Tuning a nanobody against a helical TPR-repeat protein

How does a binder grip a surface where greasy side chains lie among acids and amides? It has to cover the nonpolar groups without stranding the polar ones, which need partners once water is pushed away. That is the problem posed by this mostly helical site on a Staphylococcus aureus TPR-repeat-containing protein, a putative component of menaquinone-cytochrome c reductase.

Target sequence: MEDIYKLIDDINLQKLENLDSRVNEAITTDNDDALFILGETLYNFGLMPQGLEVFRVLYHKYPDESELLIYLLKV

Starting binder, a nanobody of 114 residues: QVQLVESGGGLVQAGGSLRLSCAASGSIFSIYIVGWYRQAPGKQRELVAAINGRGITIYADSVKGRFTLSRDNAKNTVYLQMNSLKPEDTAVYYCNVFLSPKYWGQGTQVTVSS

Backbone model:
């Protein structure tokens, strides 16, 4: 949980070292609220491949959440 | 670009409460992620809490259960309710929108005395 917090903060500050591996570790979290905010942060900063991966994970957990389709279809 | 103004800081005794405000100017604020950061003397600025346009919130472990972040879309304002304050919460508090480029205002000072 602290690691996903730090990742969100680092992206907001454009500290993007090891982004792919950090996102891959973050998607294993139980904290879906943080994961949603991570995905939105990635999208807002133009990091679309990584944001898409986050929203695919969320959609797998919550296939009835139609708002997630908005992110998955923007590619 | 959204511009944000922090207010509500002050001096409070340990165990006390404060409510910080982050007011938007110049744009529609209801769809963006807004975060509160703090920076104590000699320390790095750290993310304390964030809220998205849907009202989903995250909190640093050090403040979880004591701080509550909320938004009032009618006033274009995000509030950080800080309860059970500790001397370790002493810092300048900044709000920020999760967009680029970054703008950091002067912040609002929170001082918690023992």
């Amino acid at each position: 949980m602290e690691d996903i917090y730090k990742l969100i903060d680092d992206i907001n500050l454009q500290k993007l070292e090891n982004l792919d591996s950090r996102v891959n570790e973050a998607i294993t979290t139980d904290n879906d609220d943080a994961l949603f905010i991570l995905g939105e942060t990635l999208y807002n900063f133009g990091l679309m491949p990584q944001g898409l991966e986050v929203f695919r994970v969320l959609y797998h957990k919550y296939p009835d959440e139609s708002e997630l389709l908005i992110y998955l279809l923007k590619v | 670009q959204v511009q944000l103004v922090e207010s509500g800081g002050g001096l409070v005794q340990a165990g006390g409460s404060l409510r910080l405000s982050c007011a938007a100017s110049g744009s529609i604020f209801s769809i963006y992620i807004v975060g509160w950061y703090r920076q104590a003397p000699g320390k790095q600025r750290e993310l304390v809490a964030a809220i998205n346009g849907r009202g989903i919130t995250i909190y640093a472990d050090s403040v979880k259960g004591r701080f509550t972040l909320s938004r009032d879309n009618a006033k274009n304002t995000v509030y950080l309710q800080m309860n059970s304050l500790k001397p370790e919460d002493t810092a300048v508090y900044y709000c920020n929108v999760f967009l680029s480029p970054k703008y950091w205002g002067q912040g609002t000072q929170v001082t918690v005395s023992s």

All structures and effects on binding here are computed, and none has been measured. Numbering is sequential along each chain and follows no antibody scheme. Every mutation is in the binder, and each mutant is made from, and compared with, the best design so far.

1. Q: Val97, in the binder's CDR3 loop, only grazes target Asn12. Does Val97→Pro disrupt the predicted association? A: Yes, severely, and the starting design stays. The mutant cannot be placed reliably on the target. Proline removes a backbone NH and restricts the chain, which may distort the base of the loop.

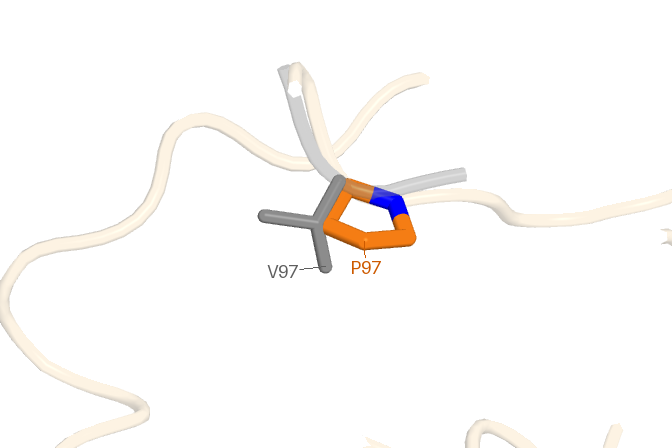
Val97→Pro, with the old side chain gray and the new one orange; target residues, blue in other close-ups, are too distant to be drawn. Throughout, dashed lines are the polar contacts of just the one model drawn; the text counts only contacts that most of the models share.

2. Q: Binder Asn52 hydrogen-bonds to target Glu40, Ile58 lies against target Tyr5, Ala34 and Ile37, and Leu99 meets target Asn44. Would Asn52→Phe + Ile58→Pro + Leu99→Met disrupt binding? A: Yes, predicted binding falls sharply, and the mutant is discarded. No dependable complex emerges. Losing the hydrogen bond and forcing proline into CDR2 are both plausible causes, but the mutations cannot be judged separately.

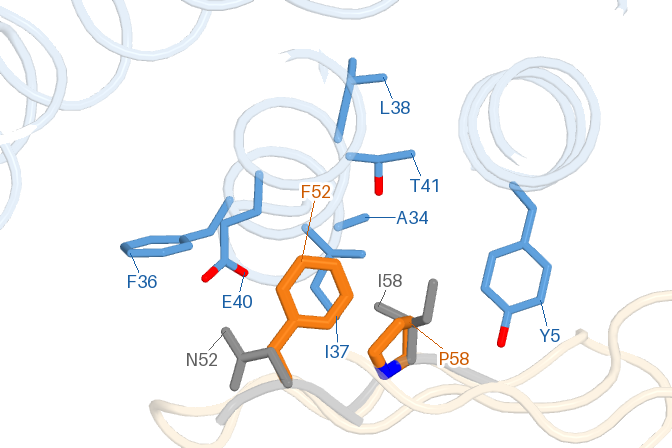
Ile58→Pro and Asn52→Phe, overlaid on the earlier pose near target Tyr5, Ala34, Ile37 and Glu40.

3. Q: Binder Leu99 rests against target Asn44. Does Leu99→Ser raise, lower or preserve predicted binding? A: It raises it, and Ser99 is carried forward. The serine just brushes target Asn12 and Phe45, while binder Arg54 gains a hydrogen bond to target Tyr71. Removing a bulky nonpolar group from beside an amide may let the binder settle more comfortably.

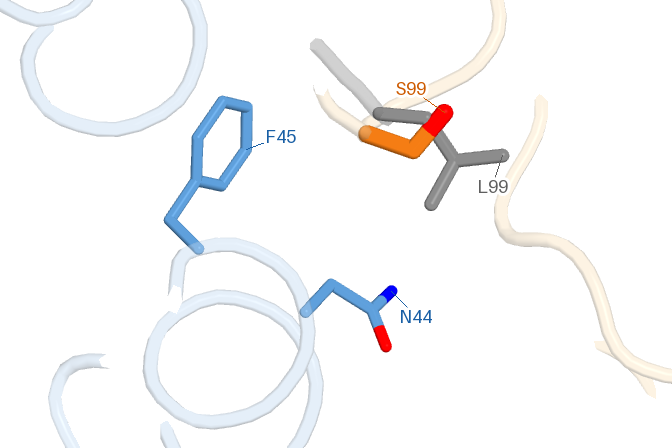
Leu99→Ser beside target Asn44 and Phe45.

4. Q: Binder Phe98 covers target Ile8 and Asn12 and makes a backbone hydrogen bond with target Asn44. Is the effect of Phe98→Ile best classed as increased, decreased or unchanged binding? A: Greatly decreased in the prediction, so Phe98 stays. The binder's position becomes uncertain. A shorter, branched side chain probably cannot replace the broad face of the ring.

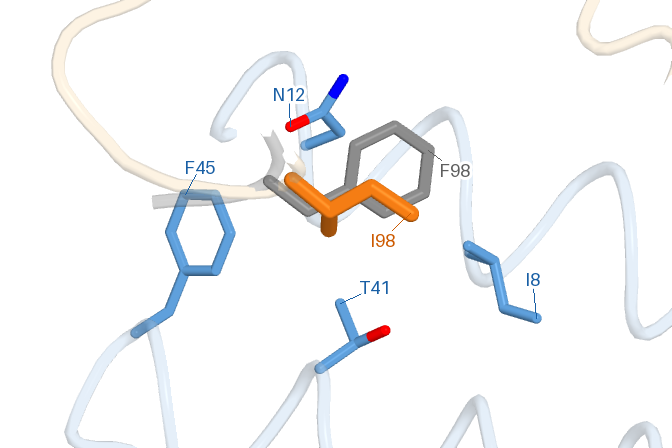
Phe98→Ile among target Ile8, Asn12, Thr41 and Phe45.

5. Q: Binder Tyr59 now only skims target Tyr5, and Ser99 has slight contact with target Asn12 and Phe45. Is predicted binding preserved, improved or reduced following Tyr59→Leu + Ser99→Gly? A: Much reduced, and neither mutation is kept. No clear binding arrangement appears. Such light contacts do not explain the loss, although glycine might make CDR3 too flexible.

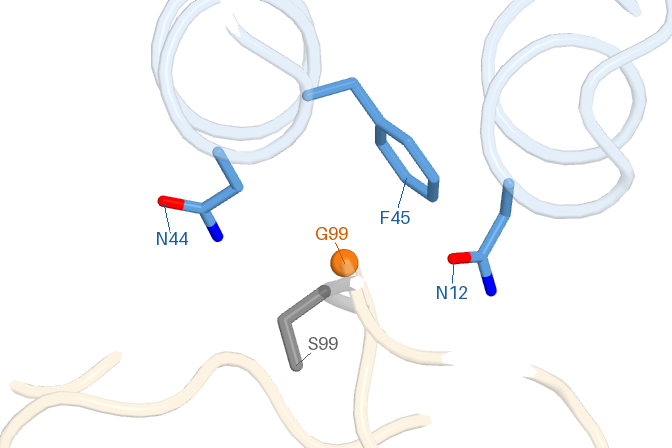
Ser99→Gly near target Asn12, Asn44 and Phe45.

6. Q: Binder Ile56, in CDR2, sits against target Asp33, Phe36 and Ile37. Does Ile56→Val disrupt association? A: No, modeled association is about the same, and the best design so far keeps isoleucine. Valine reaches the same target residues, suggesting that this patch can accept a slightly smaller nonpolar group.

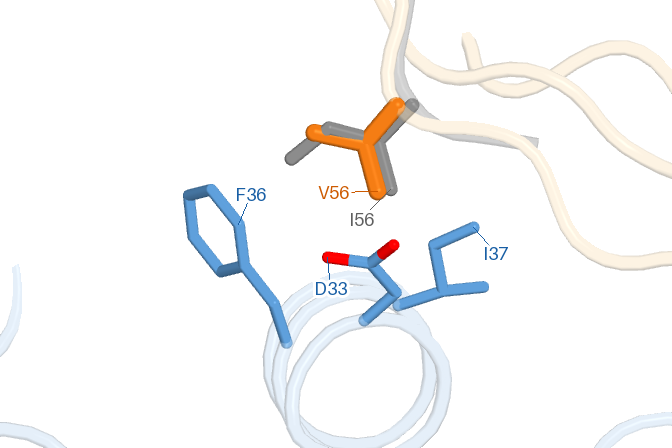
Ile56→Val against target Asp33, Phe36 and Ile37.

7. Q: Binder Asn52 hydrogen-bonds to target Glu40, and Ser100 leans on target Phe45. Would Asn52→Asp + Ser100→Arg disrupt binding? A: Yes, predicted binding is badly disrupted, and the pair is dropped. The model yields no trustworthy complex. Aspartate would replace a hydrogen-bond donor with a negative charge beside target Glu40, a likely source of repulsion, though the bulky arginine may also contribute.

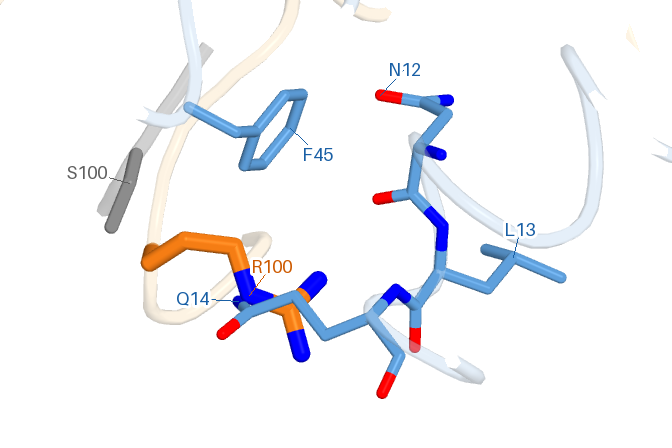
Ser100→Arg, overlaid on the earlier pose near target Asn12, Leu13, Gln14 and Phe45.

8. Q: Binder Phe98 contacts target Ile8, Asn12 and Asn44, while Ser100 adjoins target Phe45. Does Phe98→Leu + Ser100→Asp raise, lower or preserve predicted binding? A: It lowers it greatly, so both original residues remain. The mutant has no well-defined placement. Given mutant 4, loss of the ring is a reasonable suspect, but the aspartate's share is unknown.

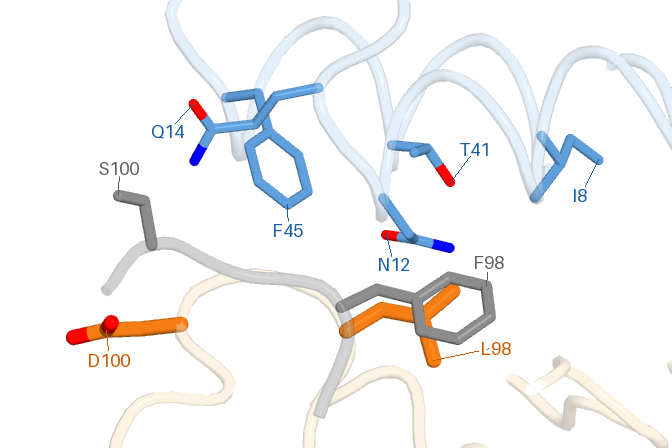
Phe98→Leu and Ser100→Asp with target Ile8, Asn12, Gln14 and Phe45.

9. Q: The ring of binder Phe98 lies over target Ile8 and Asn12. With the flexible side chain of Phe98→Met, is computed binding increased, decreased or unchanged? A: Decreased by a wide margin, and phenylalanine is retained. Again the complex is poorly defined. Methionine is nonpolar and adaptable, so this position seems to need shape and bulk as well as greasiness.

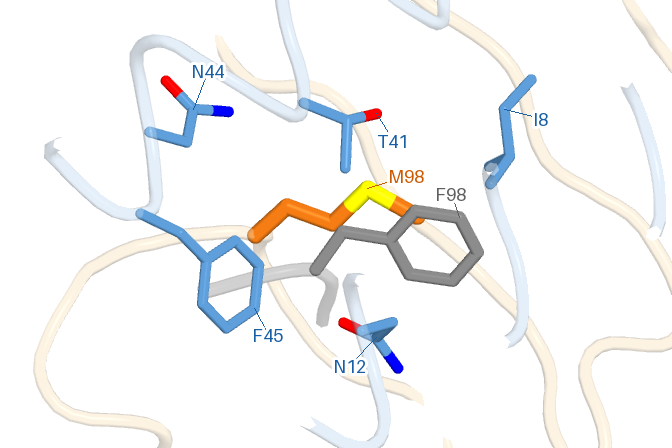
Phe98→Met among target Ile8, Asn12, Thr41, Asn44 and Phe45.

10. Q: Binder Ile58 nestles among target Tyr5, Ala34 and Ile37, and Lys102 touches and hydrogen-bonds to target Asn12. Is binding preserved, improved or reduced following Ile58→Leu + Lys102→Ile? A: Strongly reduced in the model, and the mutant is set aside. Leu58 keeps the same neighbors, while Ile102 meets target Asn12 and Phe45 without the hydrogen bond. Binder Tyr37 also loses its hydrogen bond and packing with target Asp9. The lost polar contacts may explain the drop, but either mutation could be responsible.

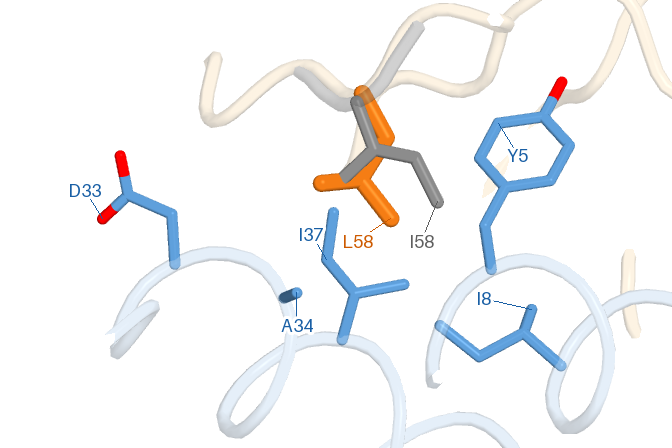
Ile58→Leu near target Tyr5, Ile8, Ala34 and Ile37.

11. Q: Binder Phe98 presses on target Ile8 and Asn12. Does Phe98→Val disrupt the predicted association? A: Yes, heavily, and the best design so far is unchanged. No convincing bound position is found. Valine is much smaller than phenylalanine and probably leaves part of the patch uncovered.

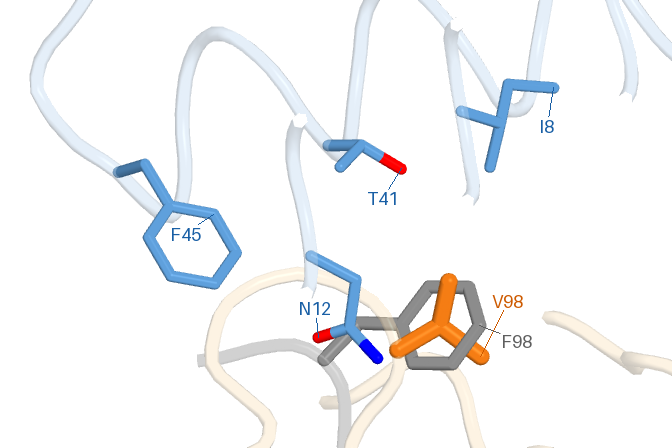
Phe98→Val, overlaid on the earlier pose near target Ile8, Asn12, Thr41 and Phe45.

12. Q: Binder Tyr59 makes only glancing contact with target Tyr5. Would Tyr59→Trp disrupt binding? A: No, predicted binding looks undisturbed, but without a clear gain tyrosine stays. Tryptophan touches the same residue just as lightly, so its larger ring apparently adds little to the interface.

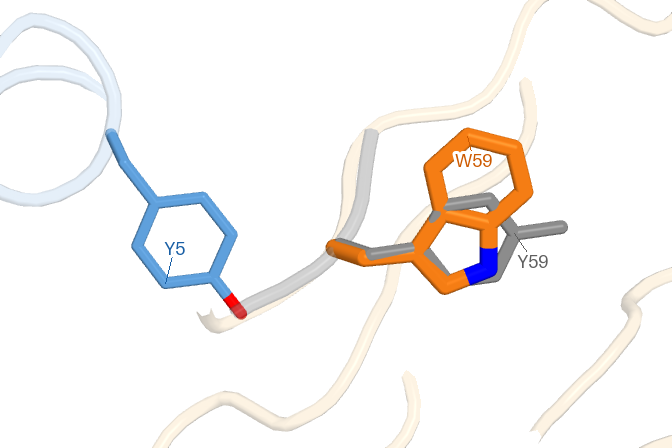
Tyr59→Trp beside target Tyr5.

13. Q: Binder Ile58 fits against target Tyr5, Ala34 and Ile37. Does Ile58→Thr raise, lower or preserve modeled binding? A: It lowers it steeply, and Ile58 remains. The binder can no longer be positioned with confidence. Threonine branches as isoleucine does, but it is smaller and carries a hydroxyl, which probably suits this largely nonpolar cluster poorly.

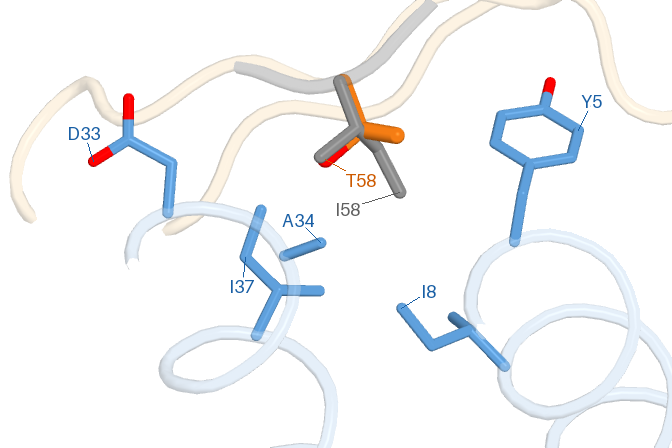
Ile58→Thr, overlaid on the earlier pose near target Tyr5, Ile8, Ala34 and Ile37.

14. Q: Binder Ile33, in CDR1, lies along target Glu40, and Tyr59 grazes target Tyr5. After Ile33→Ala + Tyr59→Lys, is predicted binding increased, decreased or unchanged? A: Decreased, so neither is adopted. Ala33 makes no lasting contact, and Lys59 remains marginal. Binder Tyr32 picks up target Asn44, but target Tyr5 loses its packing with binder Leu47 and its backbone hydrogen bonds with binder Val48 and Ala60. This suggests a shift of the whole binder, which either mutation might cause.

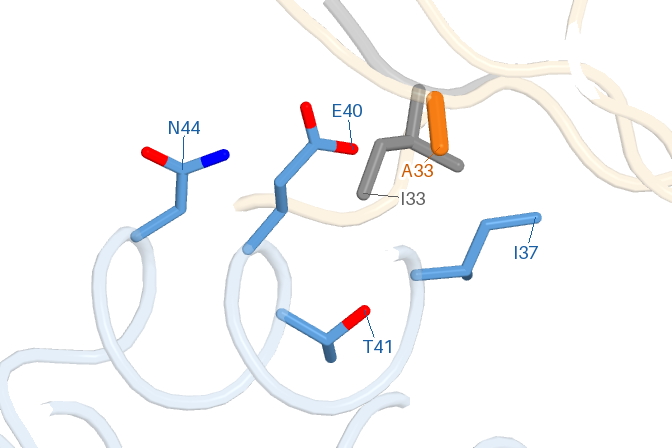
Ile33→Ala near target Ile37, Glu40, Thr41 and Asn44.

15. Q: Binder Val34, in CDR1, has no persistent target contact, while Ile56 meets target Asp33, Phe36 and Ile37. Is predicted binding preserved, improved or reduced following Val34→Met + Ile56→Met? A: Improved, and both join Ser99 in the best design so far. Met56 keeps the same partners, Met34 stays off the interface, and binder Lys102 gains a hydrogen bond to the backbone of target Asn12. Met56 may mold better to its patch, or Met34 may adjust the loops from within; this mutant cannot tell us which.

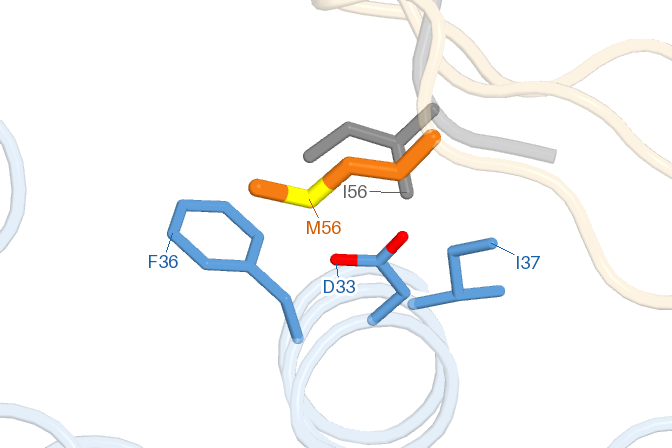
Ile56→Met against target Asp33, Phe36 and Ile37.

16. Q: Binder Asn52 now touches target Ile37 as well as hydrogen-bonding to target Glu40, and Ser99 brushes target Asn12 and Phe45. Does Asn52→Glu + Ser99→Trp disrupt association? A: Yes, the predicted loss is large, and both are rejected. The bound arrangement is unresolved. As in mutant 7, an acid would face target Glu40, and tryptophan may also crowd a spot where serine outperforms leucine.

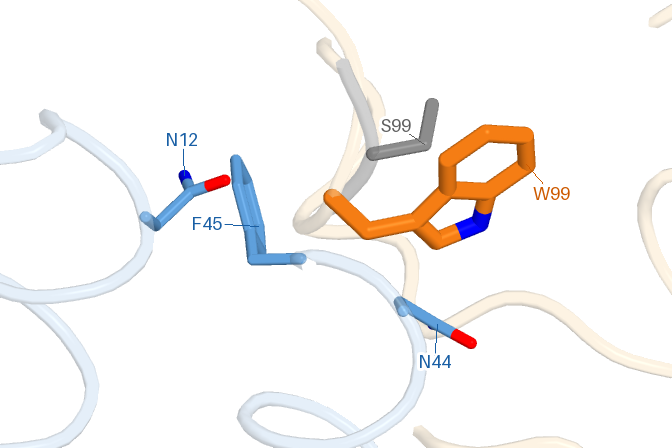
Ser99→Trp, overlaid on the earlier pose near target Asn12, Asn44 and Phe45.

17. Q: Binder Arg54 rests on target Phe36 and forms salt bridges with target Glu65 and Glu67. Binder Met56 covers target Asp33, Phe36 and Ile37, and Tyr59 skims target Tyr5. Would Arg54→His + Met56→Lys + Tyr59→Leu disrupt binding? A: Yes, predicted binding weakens, and none is kept. His54 still meets target Phe36 but lacks the salt bridges. Lys56 pairs with target Asp33 while losing target Ile37, and Leu59 stays peripheral. The new charge pair apparently fails to repay what is lost.

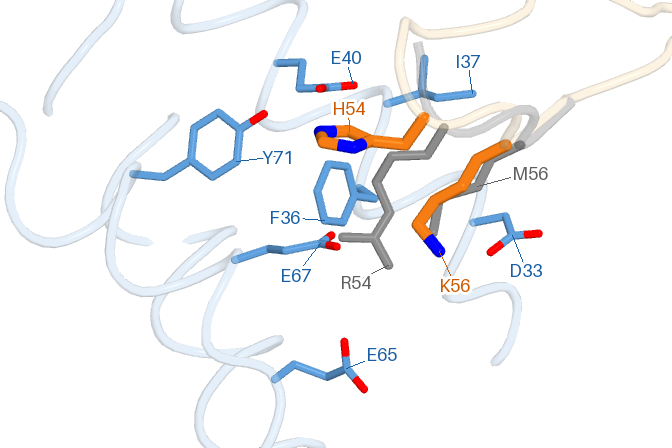
Met56→Lys and Arg54→His with target Asp33, Phe36, Ile37, Glu65 and Glu67.

18. Q: Binder Ile31 has no regular target partner, Ser100 adjoins target Phe45, and Lys102 lies against target Asn12, hydrogen-bonding to its side chain and backbone. Does Ile31→Asp + Ser100→Glu + Lys102→Ser raise, lower or preserve predicted binding? A: It raises it, and all three are carried forward. Glu100 stays against target Phe45 and adds a hydrogen bond to target Gln14, while binder Arg54 gains packing against target Tyr71. Neither Asp31 nor Ser102 holds a steady contact. Glutamate's reach may help offset the lost lysine bonds, though its contribution is not isolated.

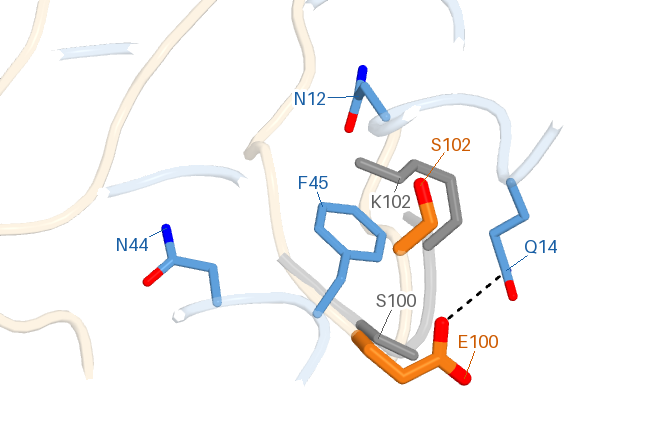
Ser100→Glu and Lys102→Ser near target Asn12, Gln14, Asn44 and Phe45.

19. Q: In this altered CDR3, binder Phe98 still covers target Ile8 and Asn12 and makes its backbone hydrogen bond with target Asn44. With Phe98→Val here, is computed binding increased, decreased or unchanged? A: Greatly decreased, and Phe98 stays. Valine keeps the other contacts but no longer reaches target Ile8. Binder Ile33 trades target Thr41 for target Ile37, binder Val48 loses its backbone hydrogen bond with target Tyr5, and binder Arg54 loses its packing with target Tyr71. The ring probably helps seat the entire interface.

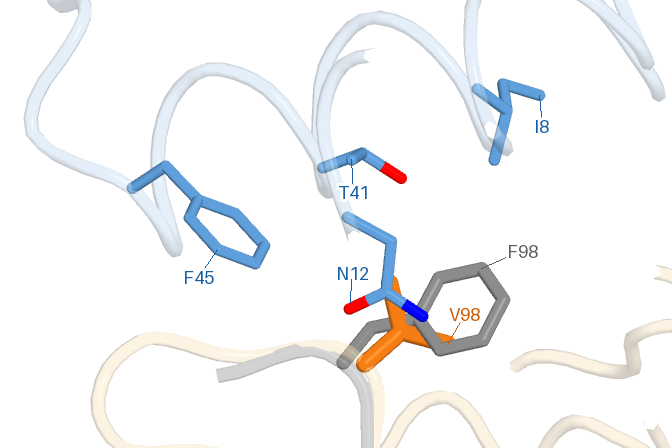
Phe98→Val among target Ile8, Asn12, Thr41 and Phe45.

The best design overall is mutant 18, which carries Ile31→Asp + Val34→Met + Ile56→Met + Leu99→Ser + Ser100→Glu + Lys102→Ser. It is predicted to bind far better than the starting design, and its interface is modeled with confidence.

Final sequence: QVQLVESGGGLVQAGGSLRLSCAASGSIFSDYIMGWYRQAPGKQRELVAAINGRGMTIYADSVKGRFTLSRDNAKNTVYLQMNSLKPEDTAVYYCNVFSEPSYWGQGTQVTVSS

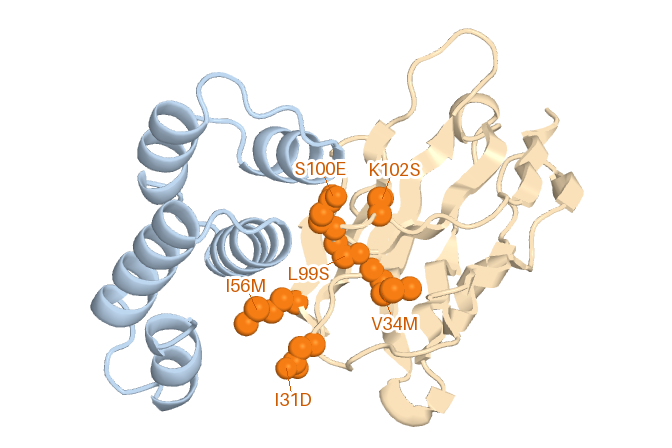
The whole final complex, with the target pale blue, the binder pale orange and the side chains that differ from the start as orange spheres.

What does this target want from a binder? Most clearly, the predictions favor phenylalanine at binder position 98, over target Ile8 and Asn12, and isoleucine at 58, against target Tyr5, Ile8, Ala34 and Ile37. Binder position 56 is more forgiving: isoleucine, valine and methionine all cover target Asp33, Phe36 and Ile37, with methionine favored when paired with binder Met34.

Around these nonpolar contacts, the favored design supplies matching polar groups. Binder Asn52 hydrogen-bonds to target Glu40, Arg54 engages target Glu67 and Tyr71, and Glu100 reaches target Gln14, with a small serine beside it at 99. Binder Ile33 lies against target Glu40 and Thr41. Other contacts are present but untested by mutation: binder Tyr37 bonds to target Asp9 and Asn12, binder Asn96 bonds to target Asn12, and binder Leu47, Val48 and Ala60 hold target Tyr5 through backbone hydrogen bonds.

The predictions argue against aliphatic replacements for binder Phe98, threonine at 58 and proline at 97. Less firmly, because these come only from combined mutations, they also disfavor an acid at 52, a bulky residue at 99, trimming Ile33 and giving up the positive charge at 54.